# Residue replacements in an antibody against a DUF6894 protein

The target was a DUF6894 domain-containing protein from Bradyrhizobium sp.

Target sequence: MPRYFFNVYHDRALIDDEGEELPDKHTAWKEATMTTGQMLQSMDGSFLPGTEWRLEVTDEFANPLYVIHVIAEKPR

Starting antibody Fv, numbered sequentially along each chain: VH: QVQLKQSGPGLVQPGGSLSITCTVSGFSLTDAPVHWVRQSPGKGLEWLGVIDDKGKARYNTPFTSRLSINKDNSKSQVFFKMNSLQSNDTAIYYCARSRFGNAYMIAYWGQGTLVTVSA VL: DIQMTQSPVILSVSPGERVSFSCRASQSIDKFLHWYQQRTNGSPRLLIKYATVLQSGIPSRFSGSGSGTDFTLSINSVESEDIADYYCQQGNSLPLTFGAGTKLELK

Co-folded model of the target and the binder:
Amino acid sequence: MPRYFFNVYHDRALIDDEGEELPDKHTAWKEATMTTGQMLQSMDGSFLPGTEWRLEVTDEFANPLYVIHVIAEKPR
Amino acid sequence: QVQLKQSGPGLVQPGGSLSITCTVSGFSLTDAPVHWVRQSPGKGLEWLGVIDDKGKARYNTPFTSRLSINKDNSKSQVFFKMNSLQSNDTAIYYCARSRFGNAYMIAYWGQGTLVTVSA
Amino acid sequence: DIQMTQSPVILSVSPGERVSFSCRASQSIDKFLHWYQQRTNGSPRLLIKYATVLQSGIPSRFSGSGSGTDFTLSINSVESEDIADYYCQQGNSLPLTFGAGTKLELK
Repeated sequence: MPRYFFNVYHDRALIDDEGEELPDKHTAWKEATMTTGQMLQSMDGSFLPGTEWRLEVTDEFANPLYVIHVIAEKPR
Repeated sequence: QVQLKQSGPGLVQPGGSLSITCTVSGFSLTDAPVHWVRQSPGKGLEWLGVIDDKGKARYNTPFTSRLSINKDNSKSQVFFKMNSLQSNDTAIYYCARSRFGNAYMIAYWGQGTLVTVSA
Repeated sequence: DIQMTQSPVILSVSPGERVSFSCRASQSIDKFLHWYQQRTNGSPRLLIKYATVLQSGIPSRFSGSGSGTDFTLSINSVESEDIADYYCQQGNSLPLTFGAGTKLELK
């Protein structure tokens, strides 16, 4: 059963040391998008313009499979 | 070893308040959400709410007016408080941890706290 | 809210028999379905995660299948220690919701 790791980088690195056994990489992708939504909502306005937030999904060999970048900008 | 240990059983009078402390070990509260779920004969397993790694709580709609979940990361404690209890609030209350970054799969459960609302 | 419907309410079987538990979601939850075992006086115990993935430490006689709305938990040869209540839980969206459970008992 494949194991996937969900690492988050914003103000510090939150490294997923345990990982999660998932049935396939499509499930891992949906997990990543759900986690992204949850964590952004959780920041409740503390995700400031001019910063970025990143989630990286890797396999058990640390090969990147998916990356989500969230970038906030204040035009002008 | 991930463990969630709950404060002991409670007897509450109708209209009273319930407070349960969940002390966690084997992980940091900054790494994973903690849920509260109760189990009663009338409604079975019922999700009450979650406090996430950032300390933001979300509550099941019927409980938004009378439920408060807070935590102290440095003490590894999650605090559950519910007001205005009635007899149908008699249940076993659990704290439980979901996985890092995922608030939707609950892997580790506390031992449960029996709460009886006396008539 | 996503409704989870379990059937049957009670399963009565003899040791060694194969048994299956049904869980149905009111809308698609992909593979975000988790199964729990609860023995008398115990806390829920995660058995199967993401519909098909056996949790570490759970005996291989347990298996899960399904995707979308229809899910099955199976025990291929029931043992006396398997006497418990079994619950499904959707992990697709908040609020998290559970089925009403299926009680497994021995004849």

Every structure and binding effect described here was predicted by computation, not measured.

## Round 1: VH G to K at position 101, VH Y to D at 104, VL L to W at 54

Of the three residues replaced, VH Y104 had rested against target M34 and Q38, while VH G101 grazed target T35 and Q38, and VL L54 grazed target E21. The variant was predicted to bind more weakly. It had no reliable modelled pose to show which replacement mattered, and the starting design remained the template.

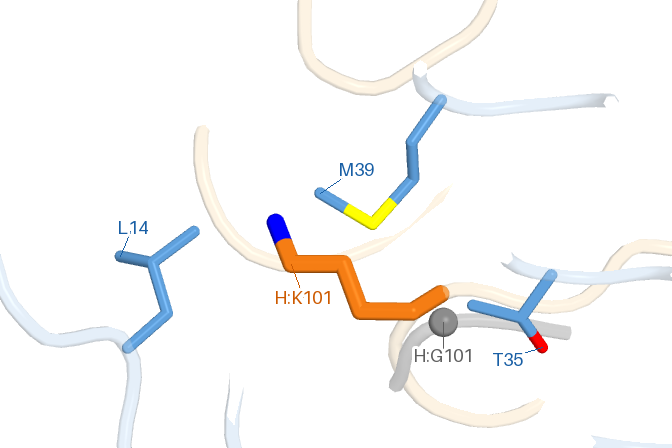
VH G to K at position 101, with the old residue gray, the new one orange, and target L14, T35 and M39 blue. Throughout, dashed lines are the polar contacts of just the one model drawn; the text follows the consensus of the predictions, so the two can differ.

## Round 2: VL T to I at position 52

Isoleucine replaced a threonine that brushed target P23. Computed binding stayed about the same. The isoleucine settled against P23, but this added nonpolar contact apparently counted for little, and it was not kept.

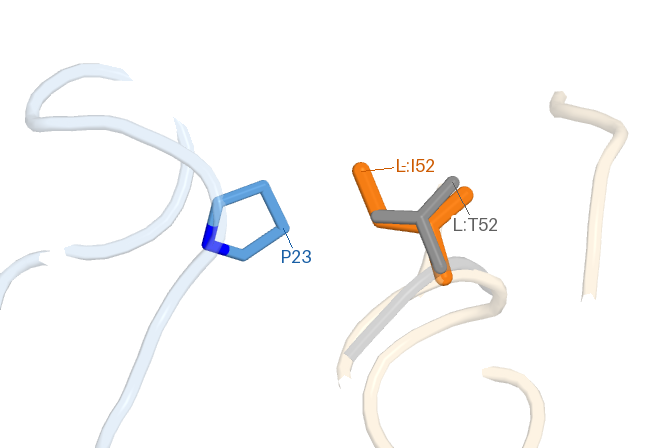
VL T to I at position 52, beside target P23.

## Round 3: VH D to Q at position 53

VH D53, in faint contact with target M39, became glutamine. This design was expected to be a stronger binder and became the template. The glutamine only skimmed target Q38 and M39, so contacts did not explain the gain. Removing a charge beside methionine may have helped.

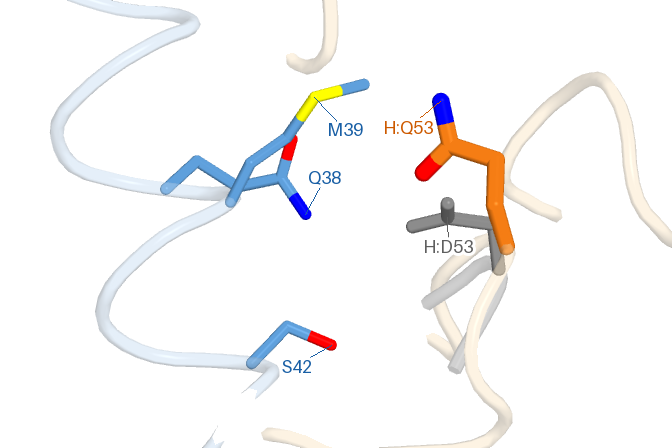
VH D to Q at position 53, with target Q38, M39 and S42.

## Round 4: VH D to F at position 52

Phenylalanine replaced an aspartate that hydrogen-bonded to target S42. Computed binding went up, and the replacement was kept. The ring lay against target Q38 and S42, probably covering enough helix surface to outweigh the lost bond. Elsewhere, contacts formed with target R12, T35 and M43, while VL K31 lost its salt bridge to target D24.

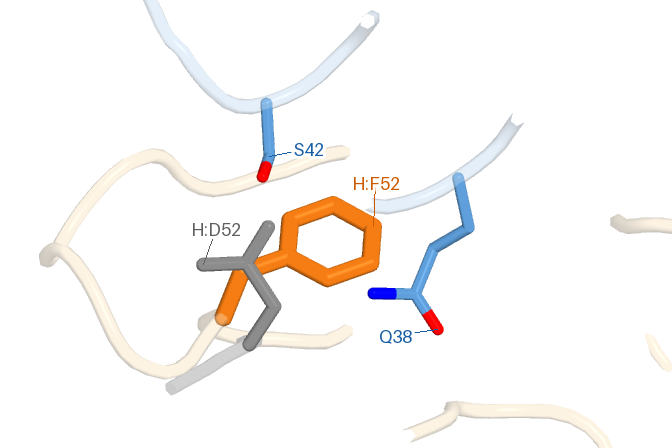
VH D to F at position 52, with target Q38 and S42.

## Round 5: VH F to Y at position 100, VH G to P at 101, VL F to D at 32

Before these replacements, VH F100 lay along target L14, I15 and D16, VH G101 grazed target T35, Q38 and M39, and VL F32 covered target T27, K30 and M34. The variant was predicted to bind far more weakly and was dropped. Its pose was uncertain. Stiffening the loop with proline or trading a ring for a charge could each have hurt, but neither was tested alone.

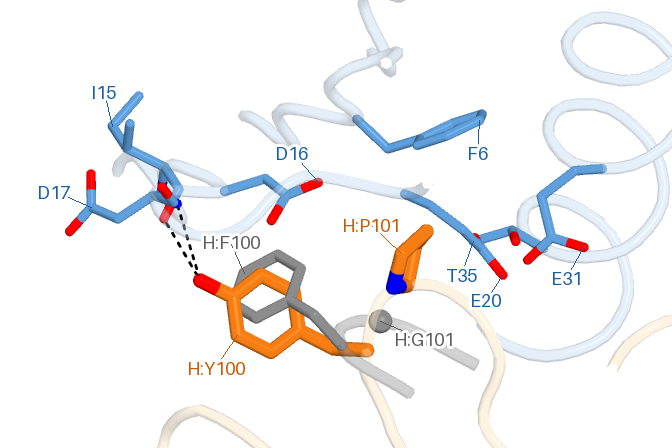
VH F to Y at position 100 and G to P at 101, with target I15, D16 and T35.

## Round 6: VL Y to F at position 50

This replacement removed the hydroxyl from a tyrosine nestled against target E20, L22 and P23. Computed binding went down sharply, so the template stood. Phenylalanine touched the same three residues, but VH R99 lost a salt bridge to target E31, and VH N102 a hydrogen bond to target T35. The hydroxyl may have supported that polar network.

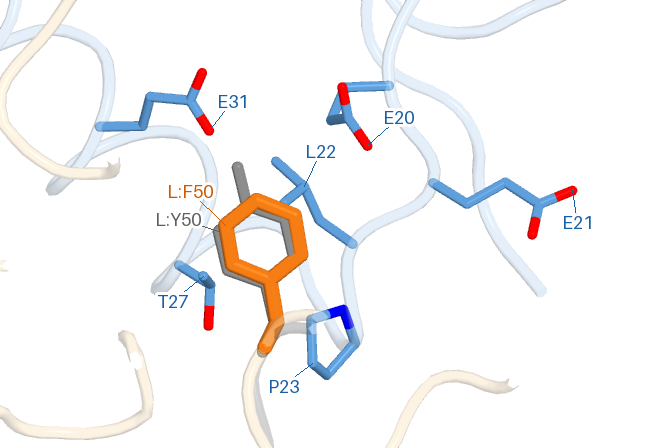
VL Y to F at position 50, with target E20, L22, P23 and E31.

## Round 7: VL Y to L at position 50

The same tyrosine, against target E20, L22 and P23, became leucine. The design was expected to be a much weaker binder and was set aside. Leucine scarcely reached target L22 and E31, and the VH R99 bridge to E31 vanished again. This site seemed to need both ring and hydroxyl.

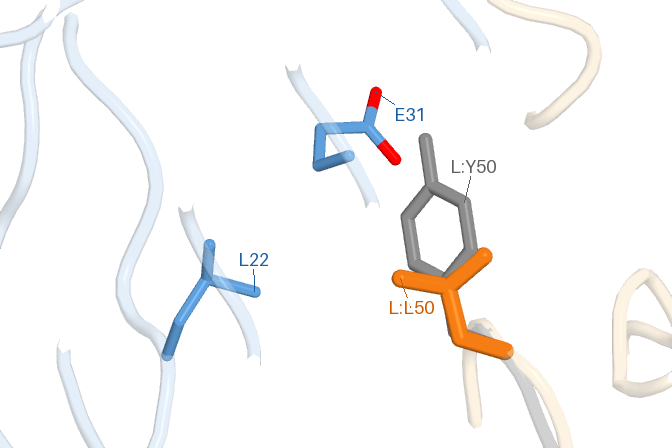
VL Y to L at position 50 near target L22 and E31, with the old binder overlaid on the new pose.

## Round 8: VH G to Q at position 101

Glutamine replaced the CDR-H3 glycine that lightly touched target T35, Q38 and M39. The variant was predicted to bind much more weakly, and glycine stayed. Glutamine pressed on target F6 and T35 and made a backbone hydrogen bond with T35, but VH F52, K54 and N102 each lost a contact. A side chain here probably displaced other parts of the interface, costing more than it added.

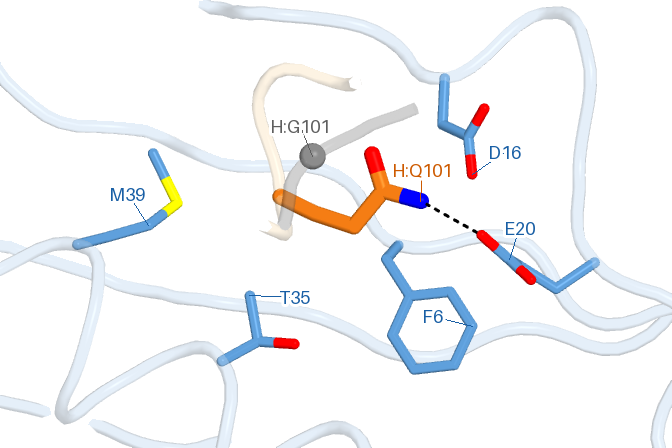
VH G to Q at position 101, with target F6, T35 and M39.

## Round 9: VH Y to K at position 104

VH Y104, resting on target M34 and Q38, became lysine. Computed binding fell steeply, leaving the template unchanged. Lysine hardly met either residue, and the bonds from VH R99 to target E31 and VH N102 to target T35 were lost. The long, charged side chain seemingly gave up the ring's packing without supplying a useful bond in return.

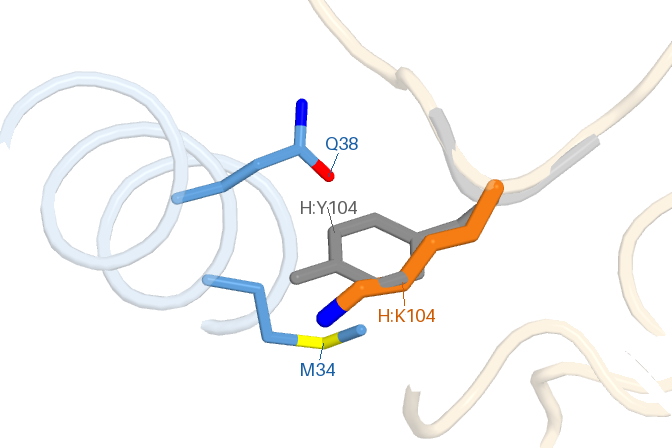
VH Y to K at position 104, with target M34 and Q38.

## Round 10: VH F to S at position 52

Serine replaced the phenylalanine covering target Q38 and S42. The result was expected to be a far weaker binder and was discarded. Serine made no lasting target contact, the pose shifted, and neighboring VH K54 and K56 lost packing. The ring had probably anchored CDR-H2.

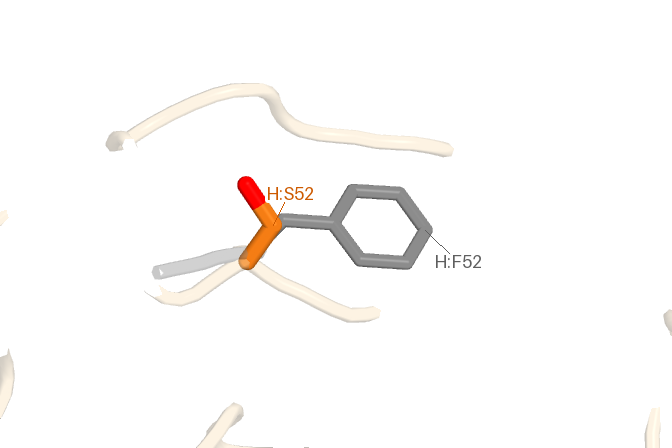
VH F to S at position 52, with the old binder overlaid on the new pose and no target residue near enough to draw.

## Round 11: VH D to P at position 31

In CDR-H1, proline replaced an aspartate that just reached target L14. Computed binding dropped markedly, so aspartate stayed. Proline found no steady partner, and adjacent VH T30 lost its hydrogen bond to target R12, among other rearrangements. Proline restricts the backbone and may have reshaped the loop.

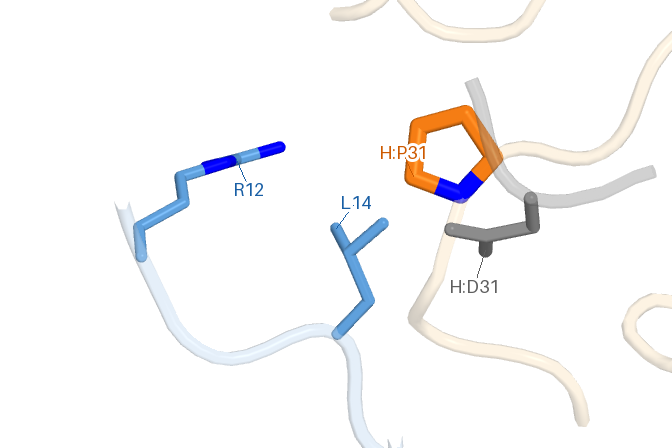
VH D to P at position 31, with target R12 and L14.

## Round 12: VH Q to E at position 53, K to Y at 54, Y to L at 104

In the template, VH Q53 skimmed target Q38 and M39, VH K54 formed a salt bridge with target D11 and touched M43, and VH Y104 covered target M34 and Q38. With all three replaced, the design was predicted to bind far more weakly and was not kept. Glutamate grazed target M39 and S42, tyrosine met M43, and leucine retained only Q38. The restored negative charge or the lost M34 contact could have contributed.

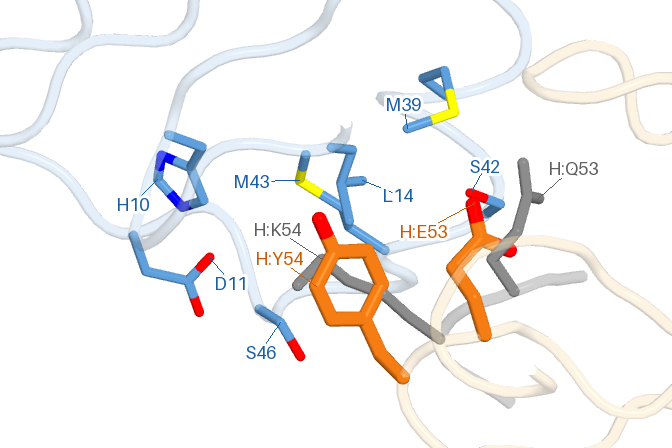
VH Q to E at position 53 and K to Y at 54, with target D11, M39, S42 and M43.

## Round 13: VH K to Y at position 54

This time only VH K54, which paired with target D11 and touched M43, became tyrosine. The variant was predicted to bind more tightly and became the template. The ring lay against target M39 and M43, and these nonpolar contacts apparently outweighed the salt bridge. Round 12's loss therefore probably involved one or both of its other replacements.

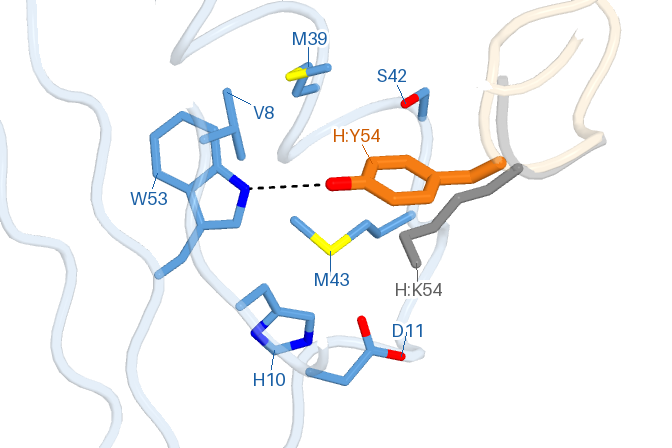
VH K to Y at position 54, with target D11, M39, M43 and W53.

## Round 14: VL D to P at position 30

Proline replaced an aspartate that formed a salt bridge with target K30. The design was expected to be a much weaker binder, and the template was retained. Proline held no stable contact, and VH R99 and A103 lost bonds to target E31 and Q38, respectively. Either the missing charge pair or a constrained backbone could have been responsible.

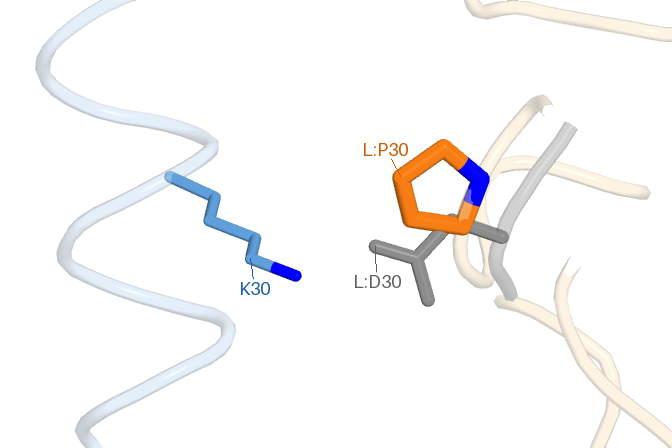
VL D to P at position 30, beside target K30.

## Round 15: VH R to N at position 58, N to G at 102, Y to S at 104

Before replacement, VH R58 grazed target Q41, VH N102 hydrogen-bonded to target E31 and T35, and VH Y104 rested on target M34 and Q38. Computed binding went up, and all three replacements were kept. VH N58 had no steady contact, VH G102 brushed target T35 and Q38, and VH S104 hydrogen-bonded to target E31. VH R99 gained packing against E31 and a hydrogen bond to T35. Smaller residues may have let CDR-H3 settle against the helix, although no single replacement could be credited.

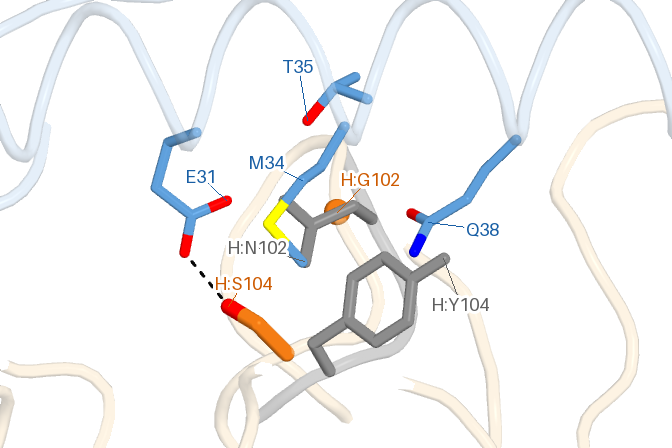
VH N to G at position 102 and Y to S at 104, with target E31, M34, T35 and Q38.

## The resulting design

Round 15 gave the best design, predicted to bind far more tightly than the start, with a confidently modelled interface. It carried VH F52, Q53, Y54, N58, G102 and S104, with VL unchanged.

Final sequence: VH: QVQLKQSGPGLVQPGGSLSITCTVSGFSLTDAPVHWVRQSPGKGLEWLGVIFQYGKANYNTPFTSRLSINKDNSKSQVFFKMNSLQSNDTAIYYCARSRFGGASMIAYWGQGTLVTVSA VL: DIQMTQSPVILSVSPGERVSFSCRASQSIDKFLHWYQQRTNGSPRLLIKYATVLQSGIPSRFSGSGSGTDFTLSINSVESEDIADYYCQQGNSLPLTFGAGTKLELK

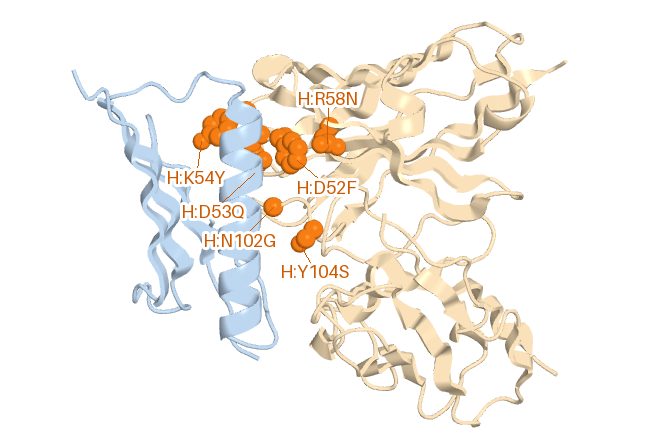
The final complex, with the target pale blue, the binder pale orange, and side chains differing from the start as orange spheres.

## What the predictions favored

Along the target helix from Q38 to M43, the predictions favored aromatic rings at VH 52 and 54, with neutral glutamine between them. In the final model, VH Y54 also hydrogen-bonded to target W53.

Target E31 gathered polar partners: VH R99, VH S104 and VL Y50, where neither phenylalanine nor leucine could substitute. Small residues suited this stretch of CDR-H3, with glycine at VH 101 and, tested only within a group, glycine at 102 and serine at 104.

Around these sites, VH F100 covered target I15 and D16, VL F32 lay along the target helix from T27 to M34, and VL V53 met the loop around target P23. Salt bridges joined VH K56 and R97 to target D44 and E18, and VL D30, K31 and K49 to target K30, D24 and E20, respectively.

The predictions argued against proline at VH 31 or VL 30, serine at VH 52, added bulk at VH 101 and lysine at VH 104. They favored covering the target's methionines with rings while preserving the polar network around its E31.